Substitutions in a minibinder against the acetylase RimI

The starting design is a helical minibinder of 87 residues, modelled against the ribosomal protein S18 acetylase RimI. All structures and outcomes described here are predictions, and none comes from an experiment.

Target sequence: MVVDTEIRKIGEQELSNVVNILRVSFNTVAAEFNLTKENAATNAAFIEIHDLLEMKKKDIDMLGLYLCETQIGFVAVEETKQKTYYMEKLSILPKYRHKGYGKKLMDYVFKYVKRMGGEKVSIGIINQNYILKNWYLEYGFIEKTIKKYPHLCFEVCLMEKKV

Starting design: NDEEEEKELEKAYKNFMKNFKEYLKENGLDKKISKKDMKLLEKLIYIYMRGYFKGEKEKAKKKIKKNFPPEYDDLLEYLDEIFRRSF

Predicted complex (target, then binder):
Amino acid sequence: MVVDTEIRKIGEQELSNVVNILRVSFNTVAAEFNLTKENAATNAAFIEIHDLLEMKKKDIDMLGLYLCETQIGFVAVEETKQKTYYMEKLSILPKYRHKGYGKKLMDYVFKYVKRMGGEKVSIGIINQNYILKNWYLEYGFIEKTIKKYPHLCFEVCLMEKKV
Amino acid sequence: NDEEEEKELEKAYKNFMKNFKEYLKENGLDKKISKKDMKLLEKLIYIYMRGYFKGEKEKAKKKIKKNFPPEYDDLLEYLDEIFRRSF
Repeated sequence: MVVDTEIRKIGEQELSNVVNILRVSFNTVAAEFNLTKENAATNAAFIEIHDLLEMKKKDIDMLGLYLCETQIGFVAVEETKQKTYYMEKLSILPKYRHKGYGKKLMDYVFKYVKRMGGEKVSIGIINQNYILKNWYLEYGFIEKTIKKYPHLCFEVCLMEKKV
Repeated sequence: NDEEEEKELEKAYKNFMKNFKEYLKENGLDKKISKKDMKLLEKLIYIYMRGYFKGEKEKAKKKIKKNFPPEYDDLLEYLDEIFRRSF
């Protein structure tokens, strides 16, 4: 079952569609973990277009996964320090999940980071999201630390993997 | 509407300050911060969070830089970092 997919950079005209992809994708997480604007305002389930415009202004790389002409996934990547790239907002629309698209997008991120001279990819996830954590562990990420942030109701598990 | 948004902000701010003060205690920092400085921190955080909730983050950052001593630039940078990233 080889499907015709493309991964490419997102333009400014595409951001309103990205808002919808992020909200729909992260609403499943928000429902599961009882997230709200009051306890986790920065979760992507509550994303606004001005947040994505700010990311564009900061030259954060935004990548879309397209099935034919339809965008079904998104990820953002930013070099933070010491050739480490932070990967965030990795999302696949719910009806396209469990078909290998998340892995396809993540594989692209690692190739992209390596080409850019990066050495590591880092992420942060809800610490109690054991299914997602295991998915990243099976991909080869390792747990580094658990952090609490005052604007969040959950602990964040910081993980990384060498490219 | 403005009433619902204000209620969301108030609850988020109270949650933030509770967690922030717990962080300070856990790291032994609460005893090193004067009452005056704590009030300044509270005001700075409120101004920032109000800006975030209204989609006026850059305006709030400019107001903070204009009205707070430069030693608070690190706190402002920290707030901007944590409110930019999603988990």

The binder's first helix runs past two target loops, one bearing Glu38 and the other Pro150 and His151. Its second helix meets the target's Ala41 and Thr42, while the third and fourth bring charged residues near the target's Glu54 and Lys58. A short tail ends in Phe87, which lies among target strand and loop residues.

The binder bearing tryptophan in place of Tyr52 and leucine in place of Ile82 is predicted to engage the target far less tightly than the starting design. On the second helix, the larger ring keeps the target's Thr42 and adds Ala41. On the fourth, leucine keeps Tyr149 and the backbone hydrogen bond to His151 but loses Pro150. Either change could be responsible.

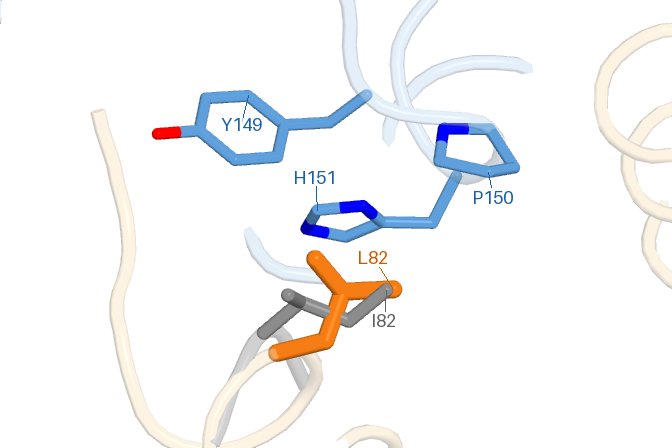
Leucine in place of Ile82 beside the target's Tyr149, Pro150 and His151, with the old side chain gray, the new one orange and target residues blue. Dashes in these pictures mark polar contacts in a single prediction; a bond that most other predictions lack is treated as absent in the text.

Phenylalanine in place of Tyr48 greatly destabilizes the modelled complex. This second-helix tyrosine has no consistent contact with the target, yet the variant cannot be placed reliably. The contacts offer no explanation, though the missing hydroxyl may support the binder's own fold.

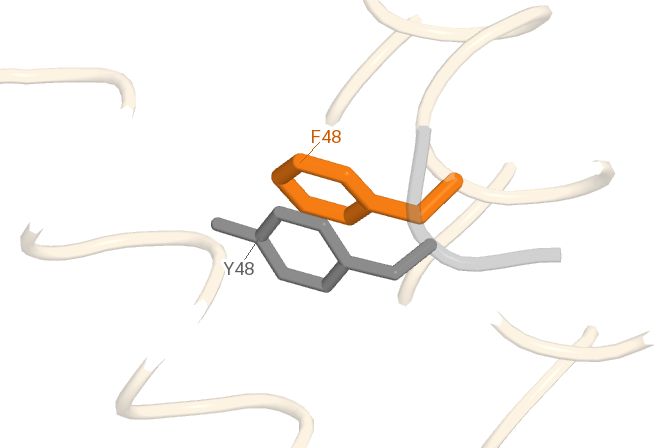
Phenylalanine in place of Tyr48, with no target residue near enough to draw.

Incorporating asparagine in place of Arg84 and histidine in place of Arg85 is expected to reduce affinity. Both arginines, where the fourth helix becomes the tail, form salt bridges with the target's Glu78. Asn84 instead hydrogen bonds to Lys58, and His85 hydrogen bonds to Glu78 while staying against Tyr86. Neutral hydrogen bonds seem a poor exchange for the charge pairs.

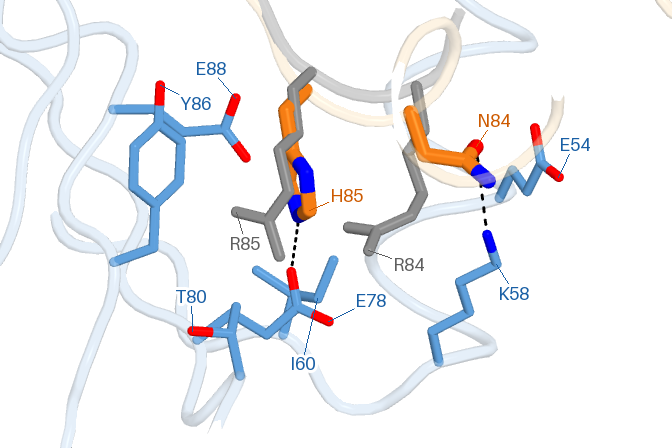
Asparagine and histidine in place of Arg84 and Arg85, near the target's Lys58, Glu78 and Tyr86.

With valine in place of Ile82, the predicted interface is much less stable. Valine preserves the contacts with the target's Tyr149 and His151 but, like leucine, misses Pro150. This substitution stands alone, which suggests that isoleucine's particular length and branching suit the loop.

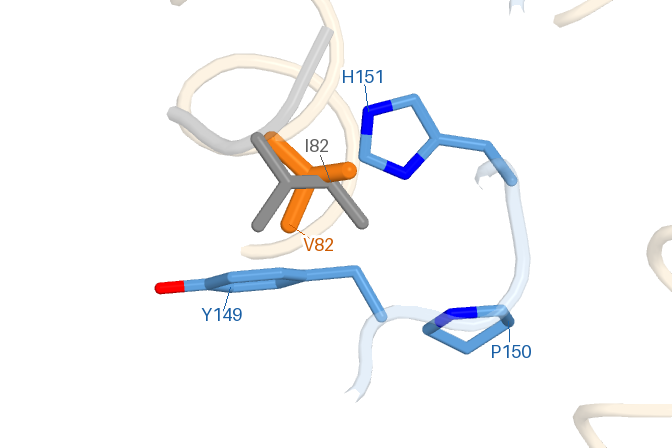
Valine in place of Ile82, beside the target's Tyr149, Pro150 and His151.

If leucine goes in place of Phe16 and glutamine in place of Phe83, the starting design is predicted to remain by far the better binder. Phe16, on the first helix, rests against the target's Pro150 and His151, and Phe83, on the fourth, against Thr42 and His151. Without the two rings the binding arrangement is uncertain, and their separate contributions are unknown.

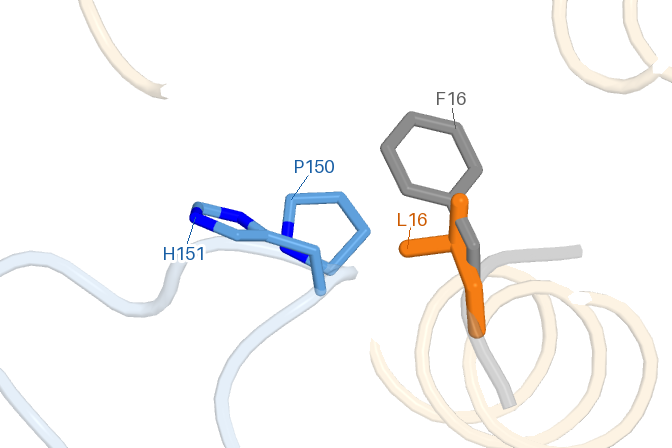
Leucine in place of Phe16, near the target's Pro150 and His151.

For phenylalanine in place of Ala12 and serine in place of Phe20, the model expects binding to fall sharply. These first-helix residues originally touch the target's Glu38 and Pro150, respectively, and the variant finds no dependable position. Crowding at the former, loss of nonpolar cover at the latter, or both could be the cause.

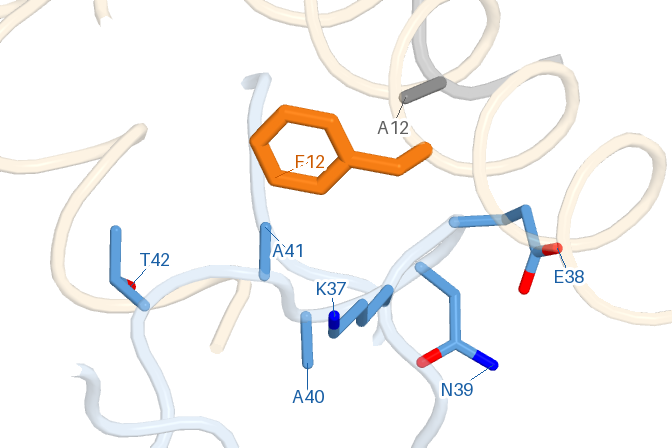
Phenylalanine in place of Ala12 near the target's Glu38, with the variant laid onto the earlier design's pose.

The binder with tyrosine in place of Phe20 and methionine in place of Arg84 is predicted to hold the target far less tightly. Its placement is unreliable, so new contacts cannot be read. The pair adds a hydroxyl to the ring that met the target's Pro150 and removes a charge that paired with Glu78, and either might matter.

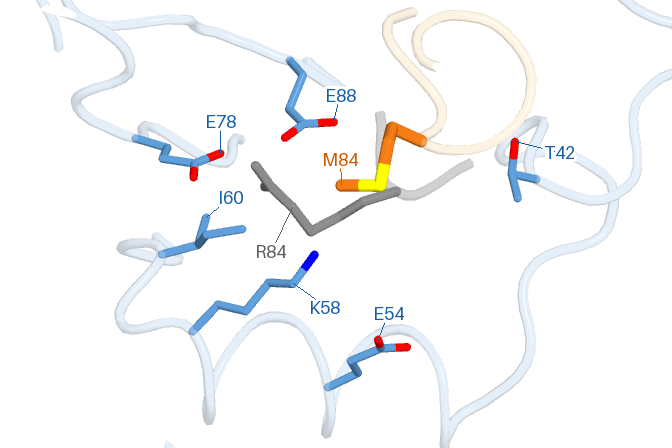
Methionine in place of Arg84, near the target's Glu54, Lys58 and Glu78.

Leucine in place of Tyr52 strongly destabilizes the computed complex. Tyrosine lies against the target's Thr42, whereas the leucine variant has no well-defined docking. A smaller aliphatic side chain apparently cannot stand in for the phenol ring, whether at the interface or within the binder.

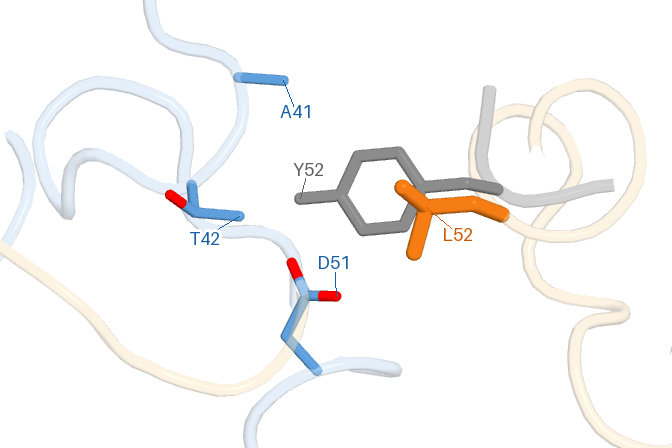
Leucine in place of Tyr52, near the target's Ala41, Thr42 and Asp51.

Incorporating tyrosine in place of Phe87 is expected to boost affinity. The terminal ring stays against the target's Gly124, Leu152, Phe154 and Val156. Its contact with Tyr149 and backbone hydrogen bond to Asn43 drop out, as does the bond from the binder's Ser86 to the target's Glu88. The contacts therefore do not explain the gain. Tyr87 is carried forward in what is now the best design so far.

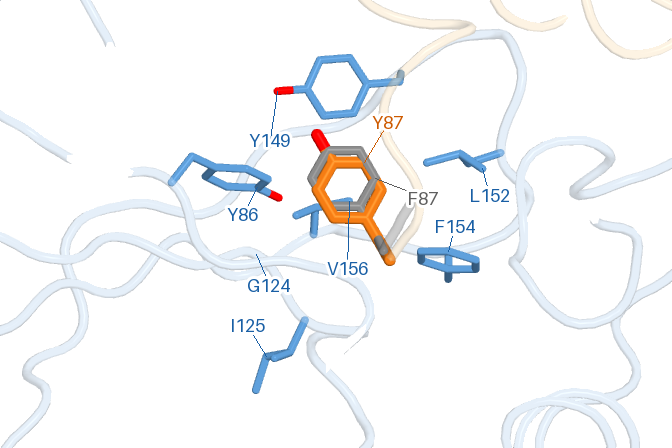
Tyrosine in place of Phe87, among the target's Gly124, Tyr149, Leu152, Phe154 and Val156.

After glycine is put in place of Ala12, the modelled interface is less stable than that of the best design so far. Glycine only grazes the target's Glu38, and the binder's Tyr52 loses Thr42. Alanine's methyl group probably fills a small space while also favoring the helix.

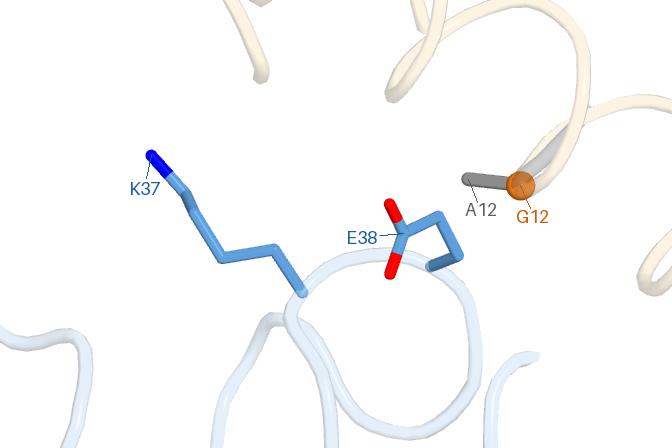
Glycine in place of Ala12, beside the target's Lys37 and Glu38.

With alanine in place of Tyr87, the best design so far is predicted to remain much the stronger binder. Alanine touches the target's Ile125 and Phe154 but gives up Gly124, Leu152 and Val156. The binder's Arg85 gains a backbone hydrogen bond to His151, while Arg84 no longer rests on Lys58. This largely nonpolar site appears to need a ring to fill it.

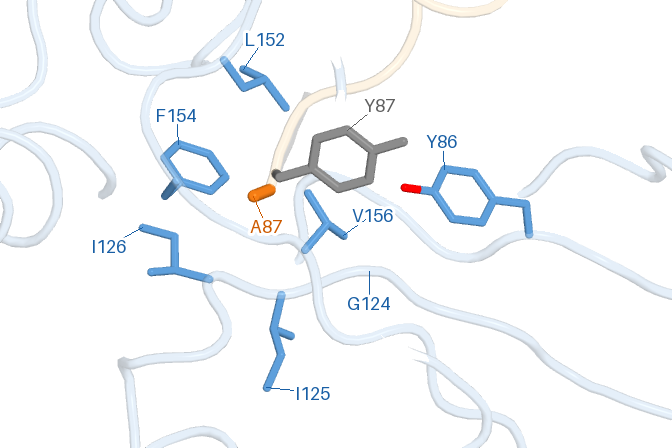
Alanine in place of Tyr87, near the target's Ile125, Leu152, Phe154 and Val156.

For serine in place of Glu8, the model expects binding to hold about level. In the best design so far, this first-helix glutamate forms a salt bridge with the target's Lys37 but sits near the like-charged Glu38. Serine gives up Lys37 and hydrogen bonds to Glu38, so losses and gains may cancel. It is not retained.

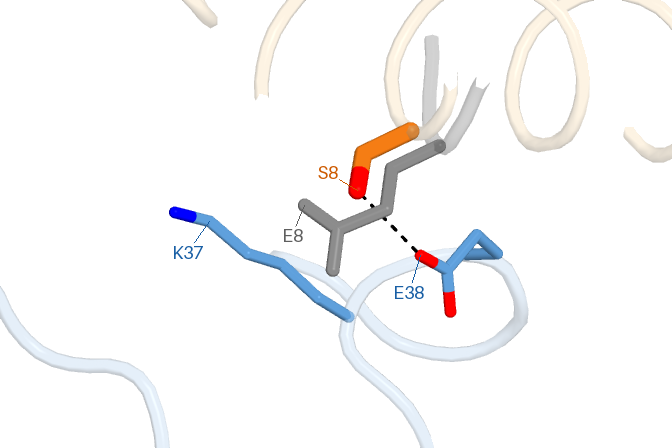
Serine in place of Glu8, beside the target's Lys37 and Glu38.

The binder carrying phenylalanine in place of Asn19 is predicted to engage the target much less tightly. Both side chains reach from the first helix to the target's Pro150, but only asparagine can hydrogen bond to its backbone. The binder's Lys61 also comes near the target's Lys58, a like charge. Nonpolar bulk seems unable to replace the polar bond.

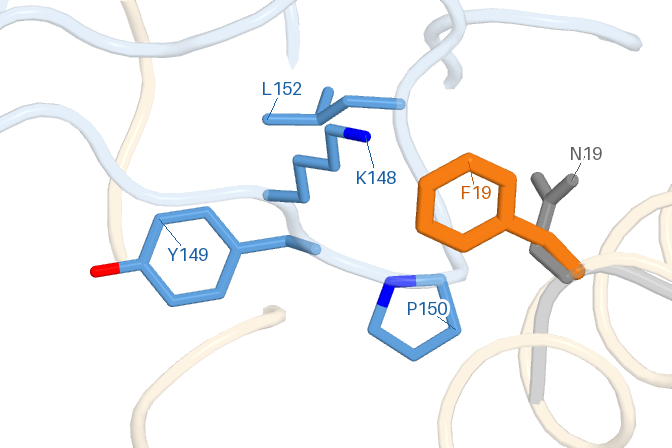
Phenylalanine in place of Asn19, near the target's Tyr149, Pro150 and Leu152.

Serine in place of Phe20, together with tyrosine in place of Arg84, severely destabilizes the predicted complex. The ring against the target's Pro150 and the charge facing Glu78 are both gone, and no trustworthy arrangement emerges. The effect cannot be assigned to either substitution.

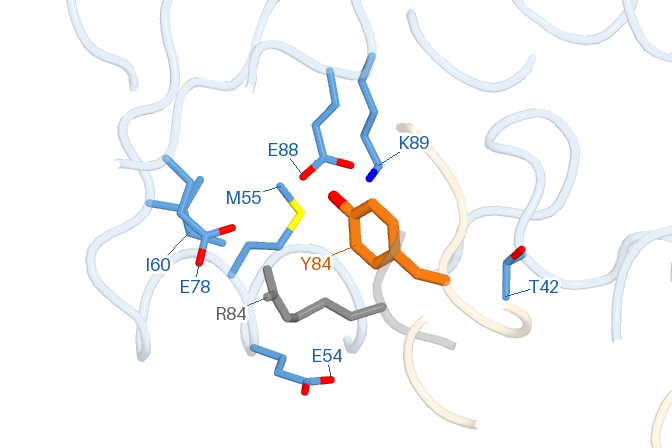
Tyrosine in place of Arg84 near the target's Glu54, Ile60 and Glu78, with the variant laid onto the earlier design's pose.

Incorporating leucine in place of Glu8 is not expected to alter affinity appreciably. Leucine lies against the target's Lys37 and Glu38 with neither the salt bridge nor the repulsion, and the binder's Ser86 regains its backbone bond to Glu88. Position 8 appears tolerant, and the best design so far keeps glutamate.

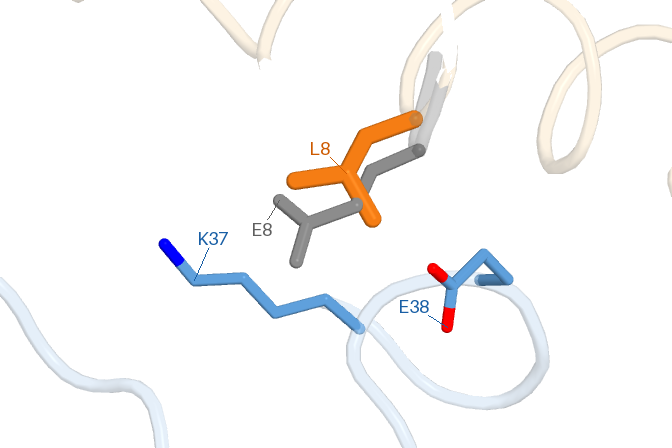
Leucine in place of Glu8, beside the target's Lys37 and Glu38.

With asparagine in place of Glu8 and lysine in place of Arg85, the computed interface is less stable. Asn8 touches only the target's Glu38. Lys85 keeps Tyr86 but loses arginine's salt bridges to Glu78 and Glu88 and its backbone bond to Thr42, although the binder's Arg84 picks up Glu88. Given the tolerance at position 8, lysine is the likelier cause, but it is not tested alone.

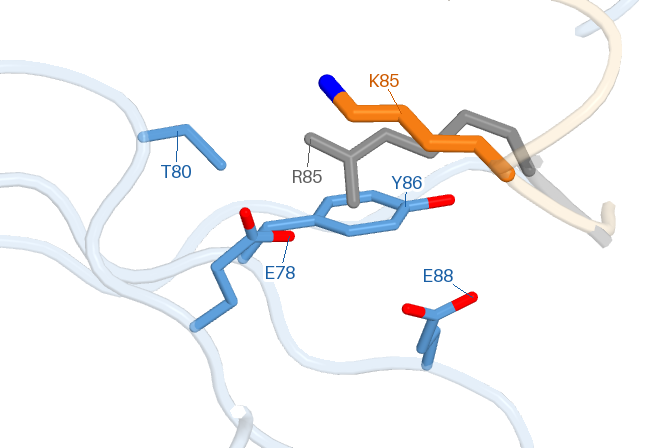
Lysine in place of Arg85, near the target's Glu78, Tyr86 and Glu88.

If valine goes in place of Ala12 and asparagine in place of Asp80, the best design so far is predicted to bind far better than the variant. Valine still meets the target's Glu38, and on the fourth helix asparagine removes a like charge near Glu54, which it hardly contacts. As with Gly12, the binder's Tyr52 loses Thr42. A poor fit at position 12 is plausible, though Asn80 may contribute.

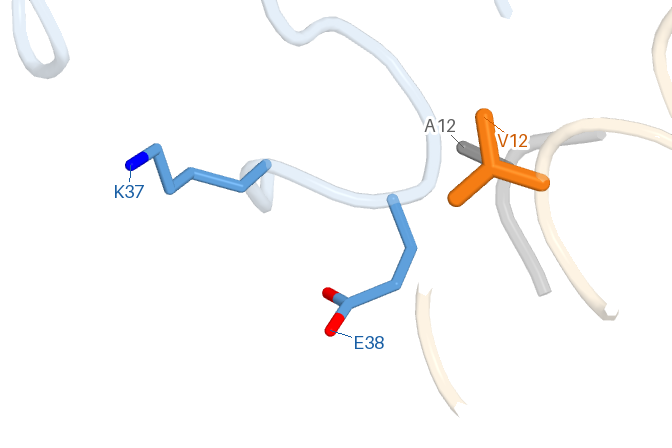
Valine in place of Ala12, beside the target's Lys37 and Glu38.

For threonine in place of Glu8 and glycine in place of Lys11, the model expects binding to rise. Threonine stays against the target's Lys37, shedding both the salt bridge and the repulsion from Glu38. Glycine scarcely reaches Glu38, where lysine had rested. These contacts do not clearly explain the gain, and neither substitution can be credited alone. Both are carried forward.

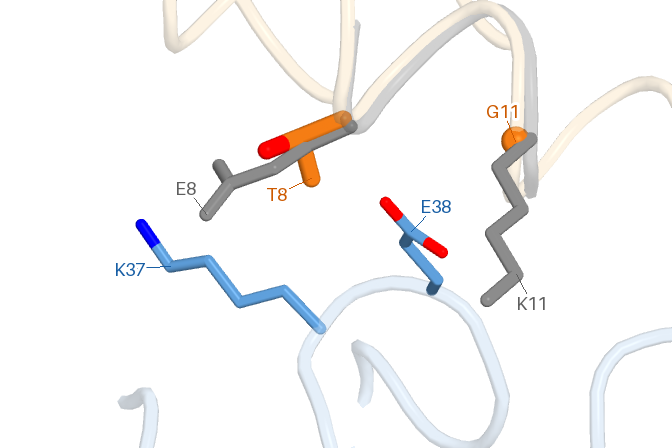
Threonine and glycine in place of Glu8 and Lys11, beside the target's Lys37 and Glu38.

The best design overall thus carries Thr8, Gly11 and Tyr87, and is predicted to bind far better than the starting design. Its interface is modelled with confidence. Here Tyr87 touches the target's Tyr149 and makes the backbone bond to Asn43, so their earlier absence is not a fixed property of tyrosine.

Final design: NDEEEEKTLEGAYKNFMKNFKEYLKENGLDKKISKKDMKLLEKLIYIYMRGYFKGEKEKAKKKIKKNFPPEYDDLLEYLDEIFRRSY

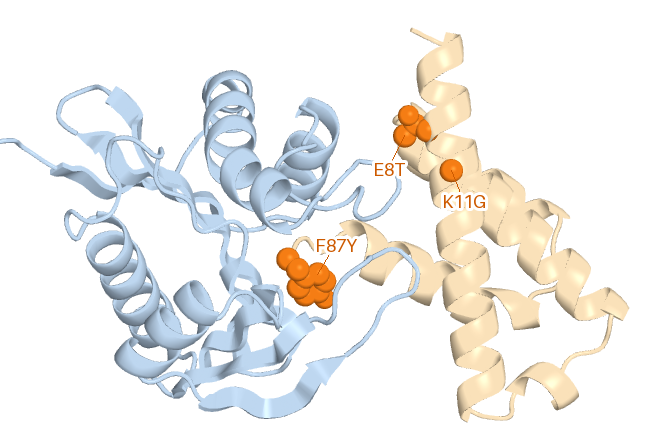
The final complex, with the target pale blue, the binder pale orange and side chains that differ from the start as orange spheres.

Against RimI, the predictions favor an aromatic ring at binder position 87, with tyrosine ahead of phenylalanine, among the target's Gly124, Leu152, Phe154 and Val156. The target's Pro150 and His151 loop is best served by isoleucine at 82 and a hydrogen-bonding asparagine at 19. Phenylalanines at binder positions 16, 20 and 83 and arginines at 84 and 85, facing the target's Glu78, also appear worth keeping, although they are changed only in pairs.

Near the target's Glu38 and Thr42, the predictions favor alanine at binder position 12 and tyrosine at 52. Position 8 accepts varied side chains and does best as threonine combined with Gly11. They disfavor shrinking residues 82 or 87, replacing Asn19 with a nonpolar ring, and removing the hydroxyl of Tyr48, even though that residue has no steady contact with the target.